# Fitting a nanobody to an XRE family regulator

The surface this nanobody covers has two parts: a helix carrying charged side chains, and a largely hydrophobic loop near the end of the chain. Both belong to the target, an XRE family transcriptional regulator from Bacteroidota, whose sequence here may represent a single domain.

Target sequence: MKTPIKRICIYPKDIERITGKSYRQSARMLQAIKKSLNKLENELVTIEEFCQYAGLKIEQVEPLIFG

Starting nanobody: EVQLVESGGGVVQPGGSLRLSCAASGFTSSFRNMYWYRQAAGIERELIASITSDGVDDYVDSVKGRFTISRDNSENTMYLQMNSLRAEDTGLYYCAALVAYDYDYLSNIELYWGQGTLVTVSS

Folding the sequences together gives this model.
């Protein structure tokens, strides 16, 4: 298990950076992830949760997160 | 075949400026986002700047306000303008490009890397 990640949560700007989708599309994806996890609108989504939703491995995403 | 080649590195004094270029060839129409990374000696490579195909840029906090990423899709080239350089900016600078084959599902994202260009900031 890795040491703690500097950032553990993902935001629409991160999804835009990772996927190349527009900010609006990225925000819609984040909301879809929250709905699938039964989260409230103001609850956060982790990098791990994003990866599971998108079908990505965390090692594919980690290089694309600002430290 | 996809190739990324960095250029523009060199030796510069603190406070100086450099402009890096990353020339891309191959299936460049499949590129989505492009990135700059840097690696100081003994440290992991870090993402410092990103730019989407539509030109939306983003930066790590340590370079915000000093570095500007840009791209010219007609020339398949990305740039990093580095101003107000500091000793801690010394390192090997890599460009990278994201290729995504299935935009609706990101099951297959791949980064292609350049070989790096050395930037040394010293008096």
């Amino acid at each position: 298990m890795k040491t703690p990640i500097k950032r553990i949560c993902i935001y629409p700007k991160d999804i835009e950076r990772i996927t190349g989708k527009s900010y609006r599309q990225s925000a819609r994806m984040l909301q879809a992830i929250k709905k699938s996890l039964n989260k409230l609108e103001n609850e956060l989504v982790t990098i791990e949760e994003f990866c599971q939703y998108a079908g990505l491995k965390i090692e594919q995403v980690e290089p694309l997160i600002f430290g | 075949e996809v190739q990324l080649v960095e250029s523009g590195g060199g030796v510069v004094q603190p406070g100086g400026s450099l402009r890096l270029s990353c020339a891309a060839s191959g299936f460049t129409s499949s590129f989505r986002n492009m990135y700059w990374y840097r690696q100081a000696a003994g440290i992991e490579r870090e993402l410092i700047a990103s730019i989407t195909s539509d030109g939306v840029d983003d930066y790590v906090d340590s370079v915000k306000g000093r570095f500007t990423i840009s791209r010219d899709n007609s020339e398949n080239t990305m740039y990093l303008q580095m101003n107000s350089l500091r000793a801690e900016d010394t390192g090997l600078y890599y460009c990278a490009a994201l290729v995504a084959y299935d935009y609706d599902y990101l099951s297959n994202i791949e980064l292609y890397w350049g070989q790096g260009t050395l930037v040394t900031v010293s008096s």

The binder has 123 residues, numbered sequentially rather than by an antibody scheme. Its CDR1 and CDR2 loops meet the target's helix around Glu16 and Arg17, its framework covers the target's Pro63, Leu64 and Phe66, and CDR3 reaches the target's Lys21 and Leu56.

Every structure and binding outcome here is computed, and none is measured. Each trial modifies the running best, initially the starting nanobody.

## 1. Positions 53, 58 and 100

Does changing serine 53 to arginine, aspartate 58 to glutamate and alanine 100 to serine weaken binding?

Prediction: No, binding is about equivalent.

In CDR2, Glu58 does what aspartate does, forming a salt bridge with the target's Arg17 and resting against its Lys13 and Phe66. Binder positions 53 and 100 make no steady contact before or after. Although the binder's Tyr103 gains contact with the target's Gln25, the starting design stays.

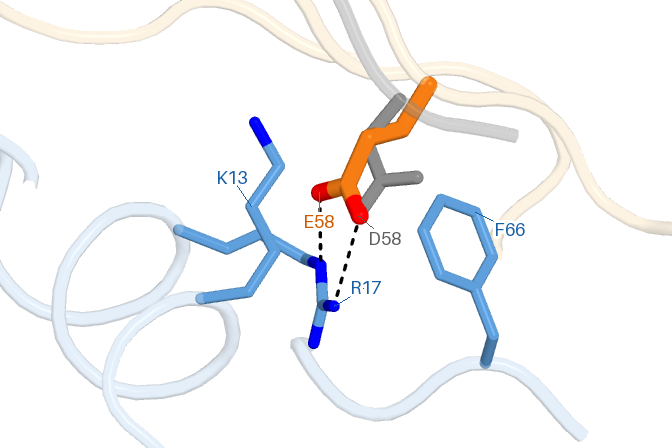
Aspartate 58 (gray) to glutamate (orange), with the target's Lys13, Arg17 and Phe66 in blue. Here and below, any dashes link polar atoms that lie close in one sampled model; some don't hold up in repeat predictions, and the text doesn't count them.

## 2. Position 59

True or false: changing tyrosine 59 to leucine leaves binding about equal.

Prediction: False, the variant binds worse.

Tyr59 in CDR2 only grazes the target's Phe66, yet the leucine variant cannot be placed reliably. So slight a contact does not explain the loss, though the ring may help support the binder's own structure.

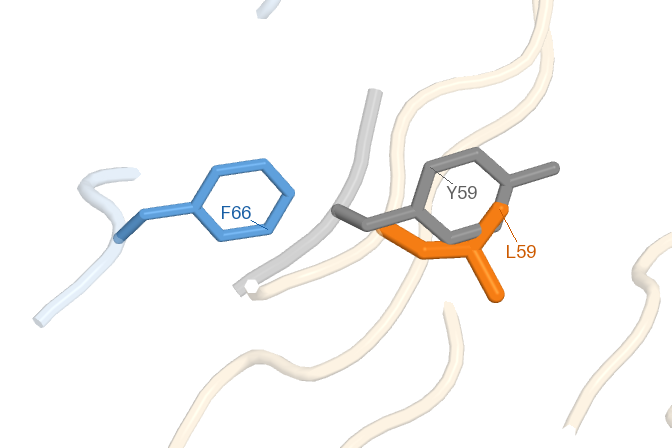
Tyrosine 59 to leucine, beside the target's Phe66.

## 3. Position 33

Is the variant changing asparagine 33 to histidine a worse binder than the running best?

Prediction: Yes, it is worse.

Asn33 in CDR1 hydrogen-bonds to the backbone of the target's Glu16 and Arg17. With histidine, the binding arrangement becomes uncertain. Histidine can form hydrogen bonds too, but its ring probably cannot match the geometry of the small amide.

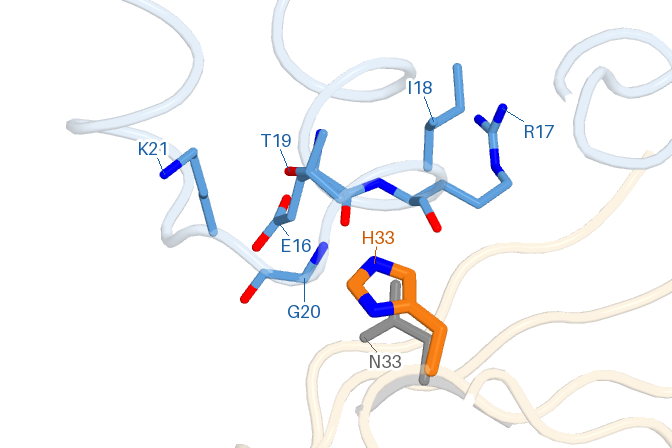
Asparagine 33 to histidine, overlaid on the earlier pose beside target residues Glu16 to Lys21.

## 4. Positions 35, 58 and 109

Is changing tyrosine 35 to histidine, aspartate 58 to tyrosine and isoleucine 109 to leucine likely to make the binder stickier?

Prediction: No, likely less sticky.

The binder normally holds the target's Arg17 by both backbone and side chain, through Tyr35 and Asp58. Tyr35 also meets the target's Leu64, and Ile109 in CDR3 its Leu56. The variant yields no dependable complex. Disturbing the hold on Arg17 is a plausible cause, but no substitution is isolated.

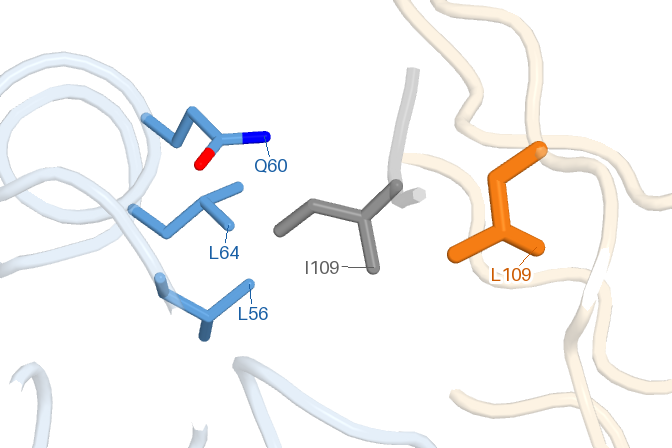
Isoleucine 109 to leucine, overlaid on the earlier pose near the target's Leu56, Gln60 and Leu64.

## 5. Positions 58, 103 and 109

True or false: a variant changing aspartate 58 to valine, tyrosine 103 to lysine and isoleucine 109 to histidine would outperform the running best.

Prediction: False, it would underperform.

Valine cannot keep the salt bridge to the target's Arg17. In CDR3, lysine brings positive charge where tyrosine lies against the target's Lys21, and histidine brings polarity where isoleucine meets its Leu56. Any of these could hurt, and the new contacts are unresolved.

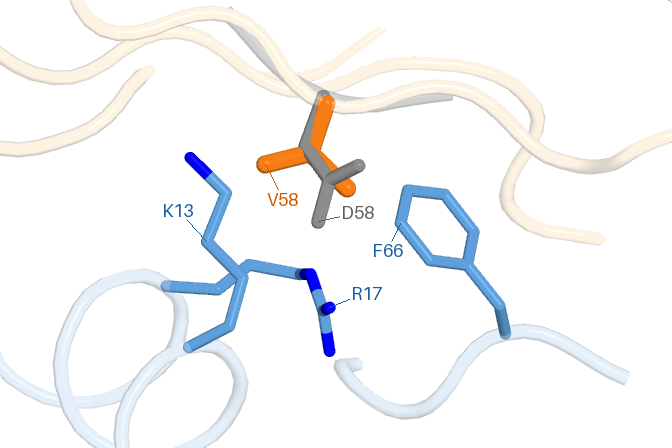
Aspartate 58 to valine, overlaid on the earlier pose near the target's Lys13, Arg17 and Phe66.

## 6. Position 33

What affinity change is expected from asparagine 33 to leucine?

Prediction: A decrease.

Leucine is close to asparagine in size, but its side chain cannot hydrogen-bond to the target's backbone at Glu16 and Arg17. No convincing complex emerges, suggesting that filling the space is not enough.

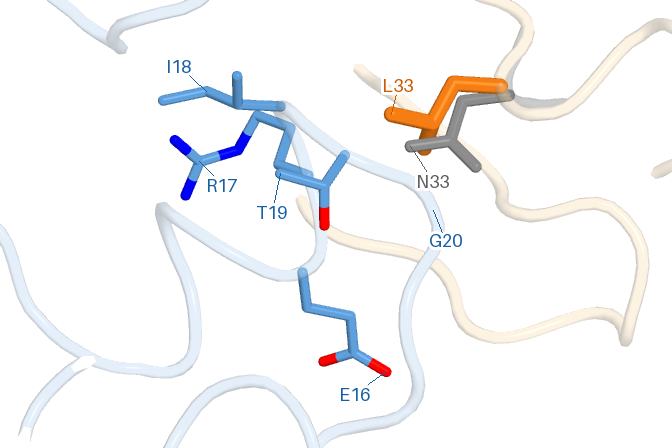
Asparagine 33 to leucine, overlaid on the earlier pose beside target residues Glu16 to Gly20.

## 7. Positions 31, 58 and 100

Does changing phenylalanine 31 to isoleucine, aspartate 58 to glutamate and alanine 100 to serine make a weaker binder?

Prediction: No, a stronger one, and it becomes the running best.

As in trial 1, Glu58 keeps the salt bridge to the target's Arg17, and the binder's Tyr103 gains the target's Gln25. This variant differs from that one only in having Ile31 and retaining Ser53. Neither position contacts the target steadily, so the contacts leave the gain unexplained.

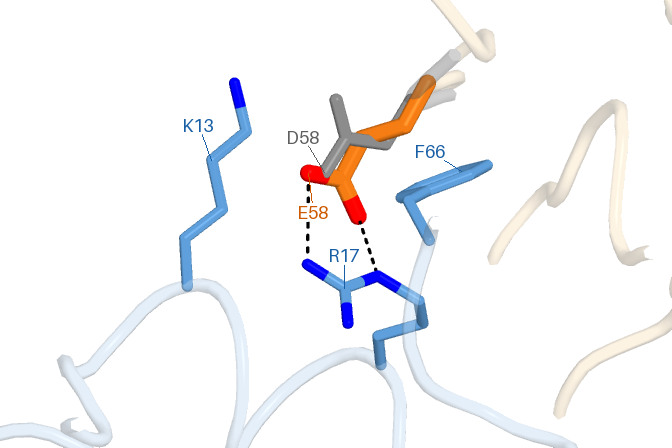
Aspartate 58 to glutamate, with the target's Lys13, Arg17 and Phe66.

## 8. Positions 50, 59 and 107

True or false: binding stays about equal on changing serine 50 to arginine, tyrosine 59 to histidine and serine 107 to glycine.

Prediction: False, it is far worse.

Little Ser50 in CDR2 sits against the target's Arg17, where another arginine could crowd and repel it. The binder's Tyr59 and Ser107 make only glancing contacts, though glycine might loosen CDR3. The variant's placement is uncertain, and the three effects cannot be separated.

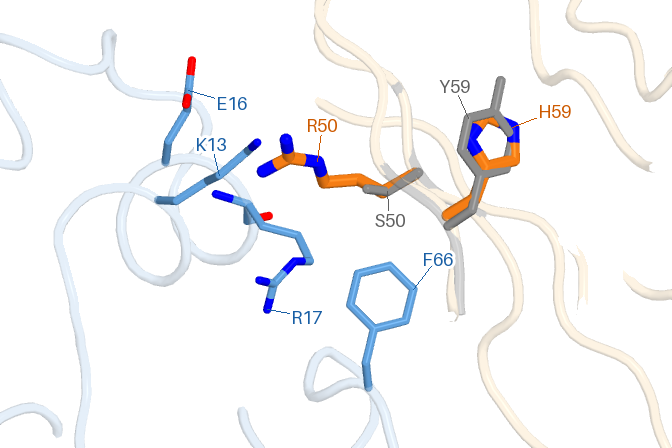
Serine 50 to arginine and tyrosine 59 to histidine, overlaid on the earlier pose with the target's Lys13, Glu16, Arg17 and Phe66.

## 9. Position 33

Does changing asparagine 33 to threonine give a worse binder than the running best?

Prediction: Yes, far worse.

Threonine is small and polar, but it branches early and has less reach. It probably cannot reproduce asparagine's bonds to the target's backbone at Glu16 and Arg17, and its contacts cannot be assigned with confidence.

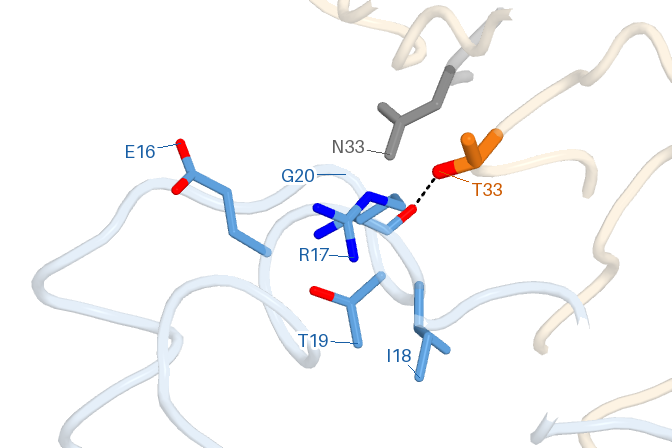
Asparagine 33 to threonine, beside target residues Glu16 to Gly20.

## 10. Position 98

Is leucine 98 to glycine likely to make the binder stickier?

Prediction: No, likely much less sticky.

Leu98 in CDR3 leans on the target's Thr19. Glycine removes that side chain and frees the backbone, either of which could explain why the variant has no clear seat on the target.

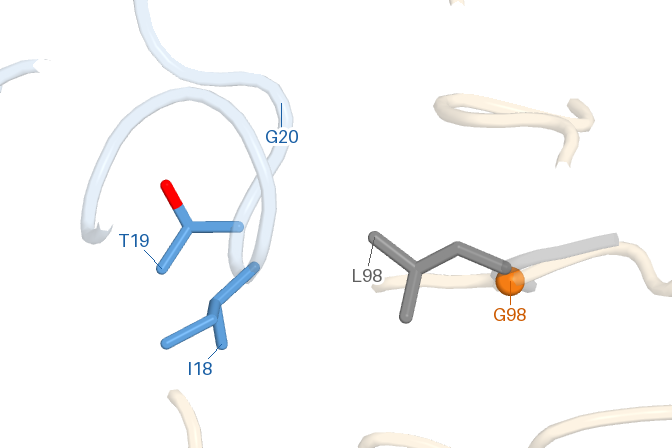
Leucine 98 to glycine, near the target's Ile18, Thr19 and Gly20.

## 11. Position 56

True or false: a variant changing valine 56 to serine would outperform the running best.

Prediction: True, and the substitution is carried forward.

Val56 in CDR2 brushes the target's Glu16, while serine lightly touches both that residue and the target's Lys13. A small polar group may suit these charged neighbors better, although such faint contacts are thin evidence.

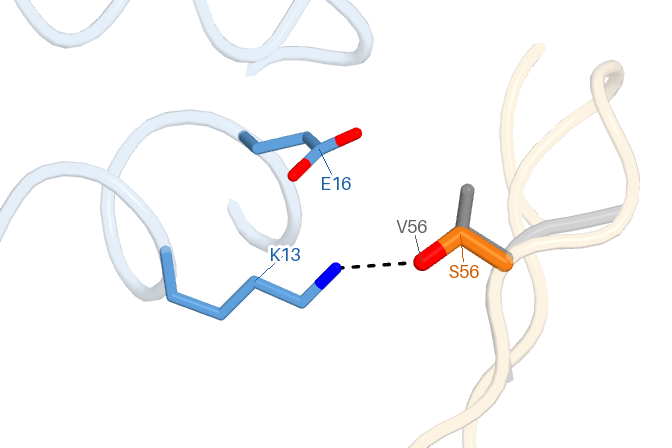
Valine 56 to serine, near the target's Lys13 and Glu16.

## 12. Position 33

How is affinity expected to change with asparagine 33 to tyrosine?

Prediction: A large decrease.

Asparagine's amide fits close against the target's backbone at Glu16 and Arg17. Tyrosine carries its hydroxyl beyond a bulky ring, probably too far out to serve, and no trustworthy arrangement results.

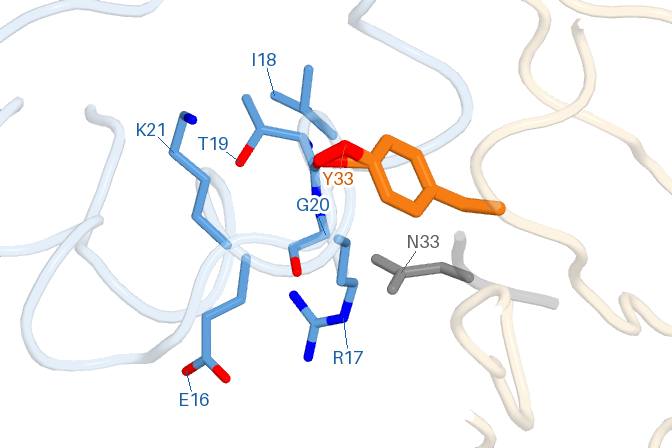
Asparagine 33 to tyrosine, beside target residues Glu16 to Lys21.

## 13. Position 33

Does asparagine 33 to isoleucine weaken the binder?

Prediction: Yes, greatly.

Isoleucine has no polar side-chain atoms to offer the target's backbone, and the complex is poorly defined. As with leucine, the missing hydrogen bonds are the likely cost.

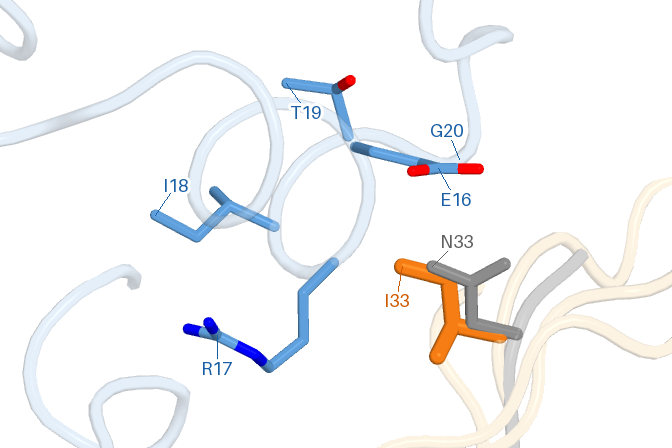
Asparagine 33 to isoleucine, overlaid on the earlier pose beside target residues Glu16 to Gly20.

## 14. Position 98

True or false: changing leucine 98 to asparagine leaves binding about equal.

Prediction: False, the variant binds far worse.

Asparagine keeps much of leucine's bulk but puts a polar amide where hydrocarbon meets the target's Thr19. The binder's position is again uncertain. Together with the glycine result, this suggests a need for hydrophobic bulk.

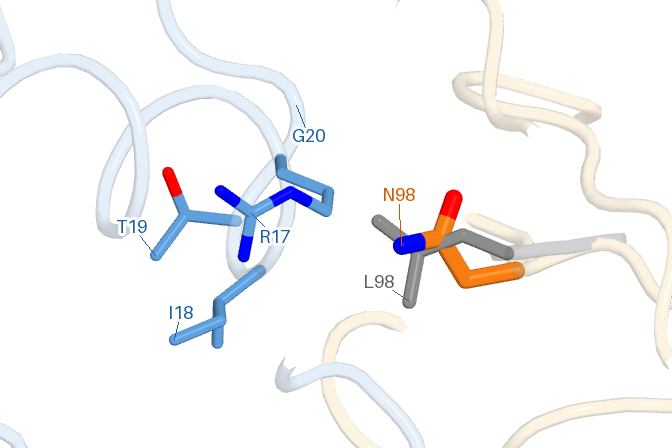
Leucine 98 to asparagine, overlaid on the earlier pose beside target residues Arg17 to Gly20.

## 15. Position 52

Is the variant changing threonine 52 to asparagine worse at binding than the running best?

Prediction: Yes, it is worse.

Thr52 in CDR2 nestles against the target's Glu16, and asparagine trades that packing for a hydrogen bond to the same residue. The bond may not repay the lost fit and the cost of stripping water from both partners.

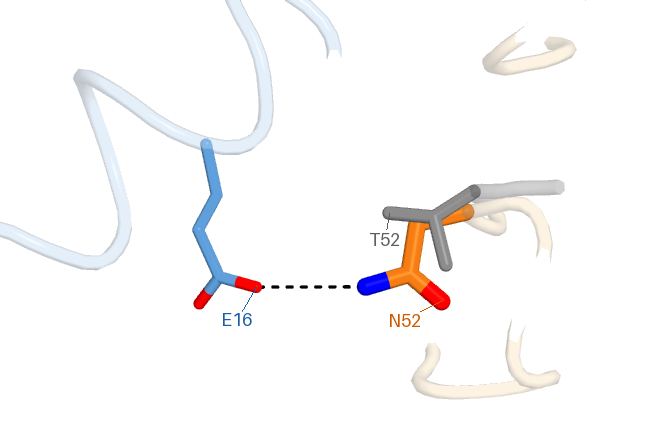
Threonine 52 to asparagine, beside the target's Glu16.

## 16. Positions 58, 103 and 107

Is changing glutamate 58 to alanine, tyrosine 103 to arginine and serine 107 to threonine likely to make the binder stickier?

Prediction: No, likely far less sticky.

Alanine gives up the salt bridge to the target's Arg17, and arginine adds positive charge where the binder's backbone bonds to the target's Lys21. Threonine alters a marginal contact near the target's Leu56. The charge changes are plausible causes, but neither is isolated, and the variant's structure with the target is unreliable.

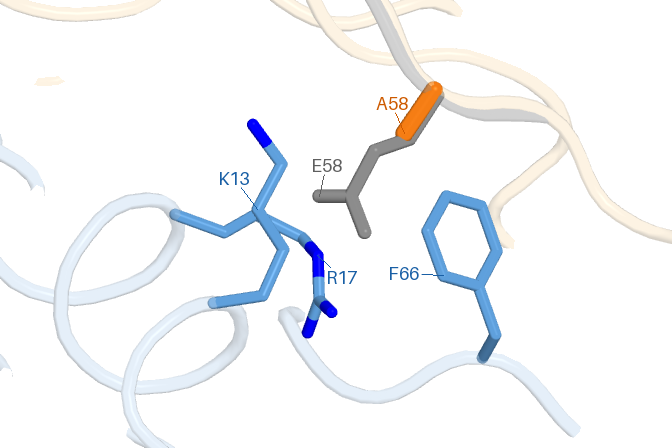
Glutamate 58 to alanine, overlaid on the earlier pose near the target's Lys13, Arg17 and Phe66.

## 17. Position 33

True or false: a variant changing asparagine 33 to arginine would outperform the running best.

Prediction: False, it would fall far behind.

Arginine is rich in hydrogen-bond donors, but is probably too long to present them to the target's backbone at Glu16 and Arg17. The variant settles into no clear binding position.

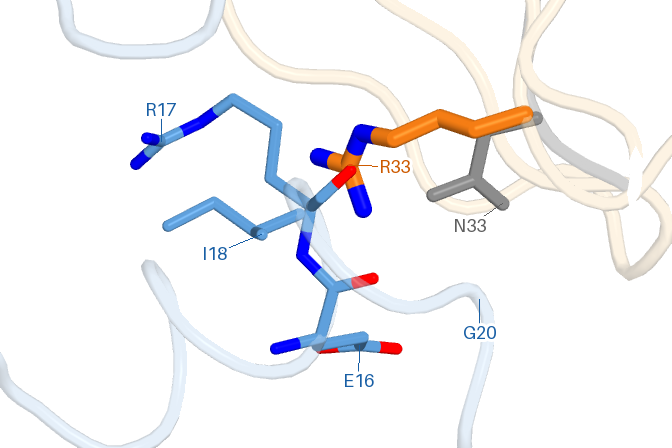
Asparagine 33 to arginine, overlaid on the earlier pose near the target's Glu16, Arg17, Ile18 and Gly20.

## 18. Position 32

What affinity change is expected from arginine 32 to leucine?

Prediction: A large decrease.

Arg32 in CDR1 only skims the target's Gly20, yet leucine leaves the whole complex in doubt. The contacts do not account for this. Arginine may help shape the loop that presents the binder's Asn33.

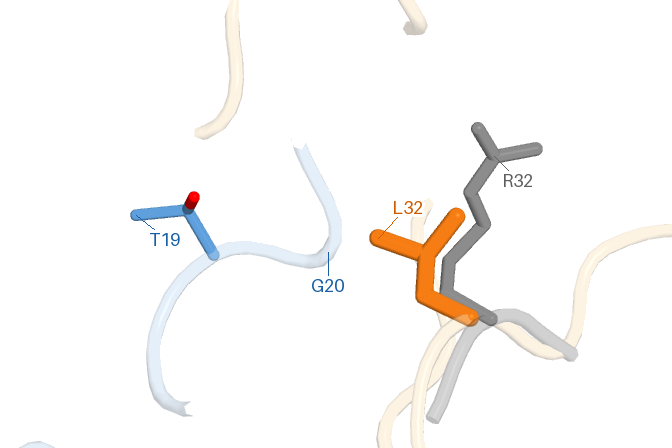
Arginine 32 to leucine, overlaid on the earlier pose near the target's Thr19 and Gly20.

## 19. Position 107

Does serine 107 to valine make a weaker binder?

Prediction: No, a stronger one, and it becomes the running best.

Ser107 in CDR3 hardly reaches the target's Ala54, Gly55 and Leu56, whereas valine packs against its Thr19, Met29, Ala54 and Leu56. A branched hydrocarbon probably suits this mostly nonpolar patch better than a hydroxyl.

The interface shifts elsewhere too. The binder's Glu58 adds packing against the target's Arg17, while its Tyr103 loses the backbone bond to the target's Lys21 and its Leu106 leaves the target's Thr19 and Lys21.

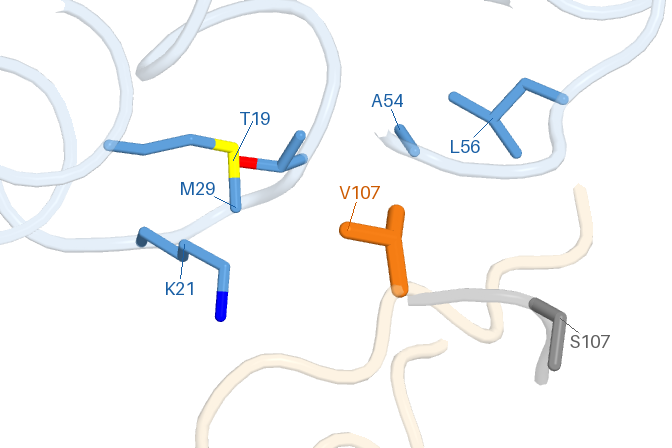
Serine 107 to valine, with the old binder overlaid on the new pose near the target's Thr19, Lys21, Met29, Ala54 and Leu56.

## What this target wants

The best design overall comes from trial 19 and is predicted to bind far better than the start, with a confidently modelled interface. Its substituted residues are Ile31, Ser56, Glu58, Ser100 and Val107.

Final nanobody: EVQLVESGGGVVQPGGSLRLSCAASGFTSSIRNMYWYRQAAGIERELIASITSDGSDEYVDSVKGRFTISRDNSENTMYLQMNSLRAEDTGLYYCAALVSYDYDYLVNIELYWGQGTLVTVSS

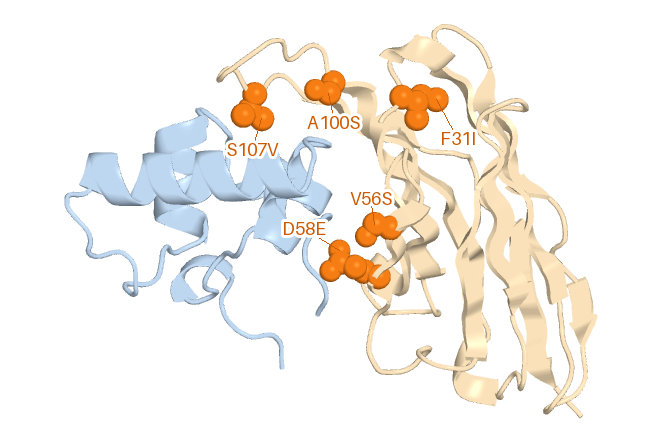
The final complex, with the target pale blue, the binder pale orange and side chains that differ from the start as orange spheres.

Along the target's helix, the predictions favor precise polar contacts. The binder's Asn33 and Tyr35 bond to the backbone, and an acidic residue at 58 pairs with the target's Arg17. Small hydroxyl-bearing side chains suit binder positions 50, 52 and 56. Just beyond the helix, the final binder's Asp102 forms a salt bridge with the target's Lys21.

Elsewhere they favor hydrophobic packing. The binder's Leu98, Val107 and Ile109 gather around the target's Thr19, with the latter two also meeting its Leu56. The binder's Tyr37, Leu47, Val60 and Leu111 cover the target's Pro63, Leu64 and Phe66, although no trial varies them.

The predictions argue against replacing the binder's Asn33, making position 98 tiny or polar, or putting asparagine at 52. Combinations that remove the acid at 58 also fare worse. Even light contacts deserve care, since leucine in place of the binder's Arg32 or Tyr59 lowers predicted binding.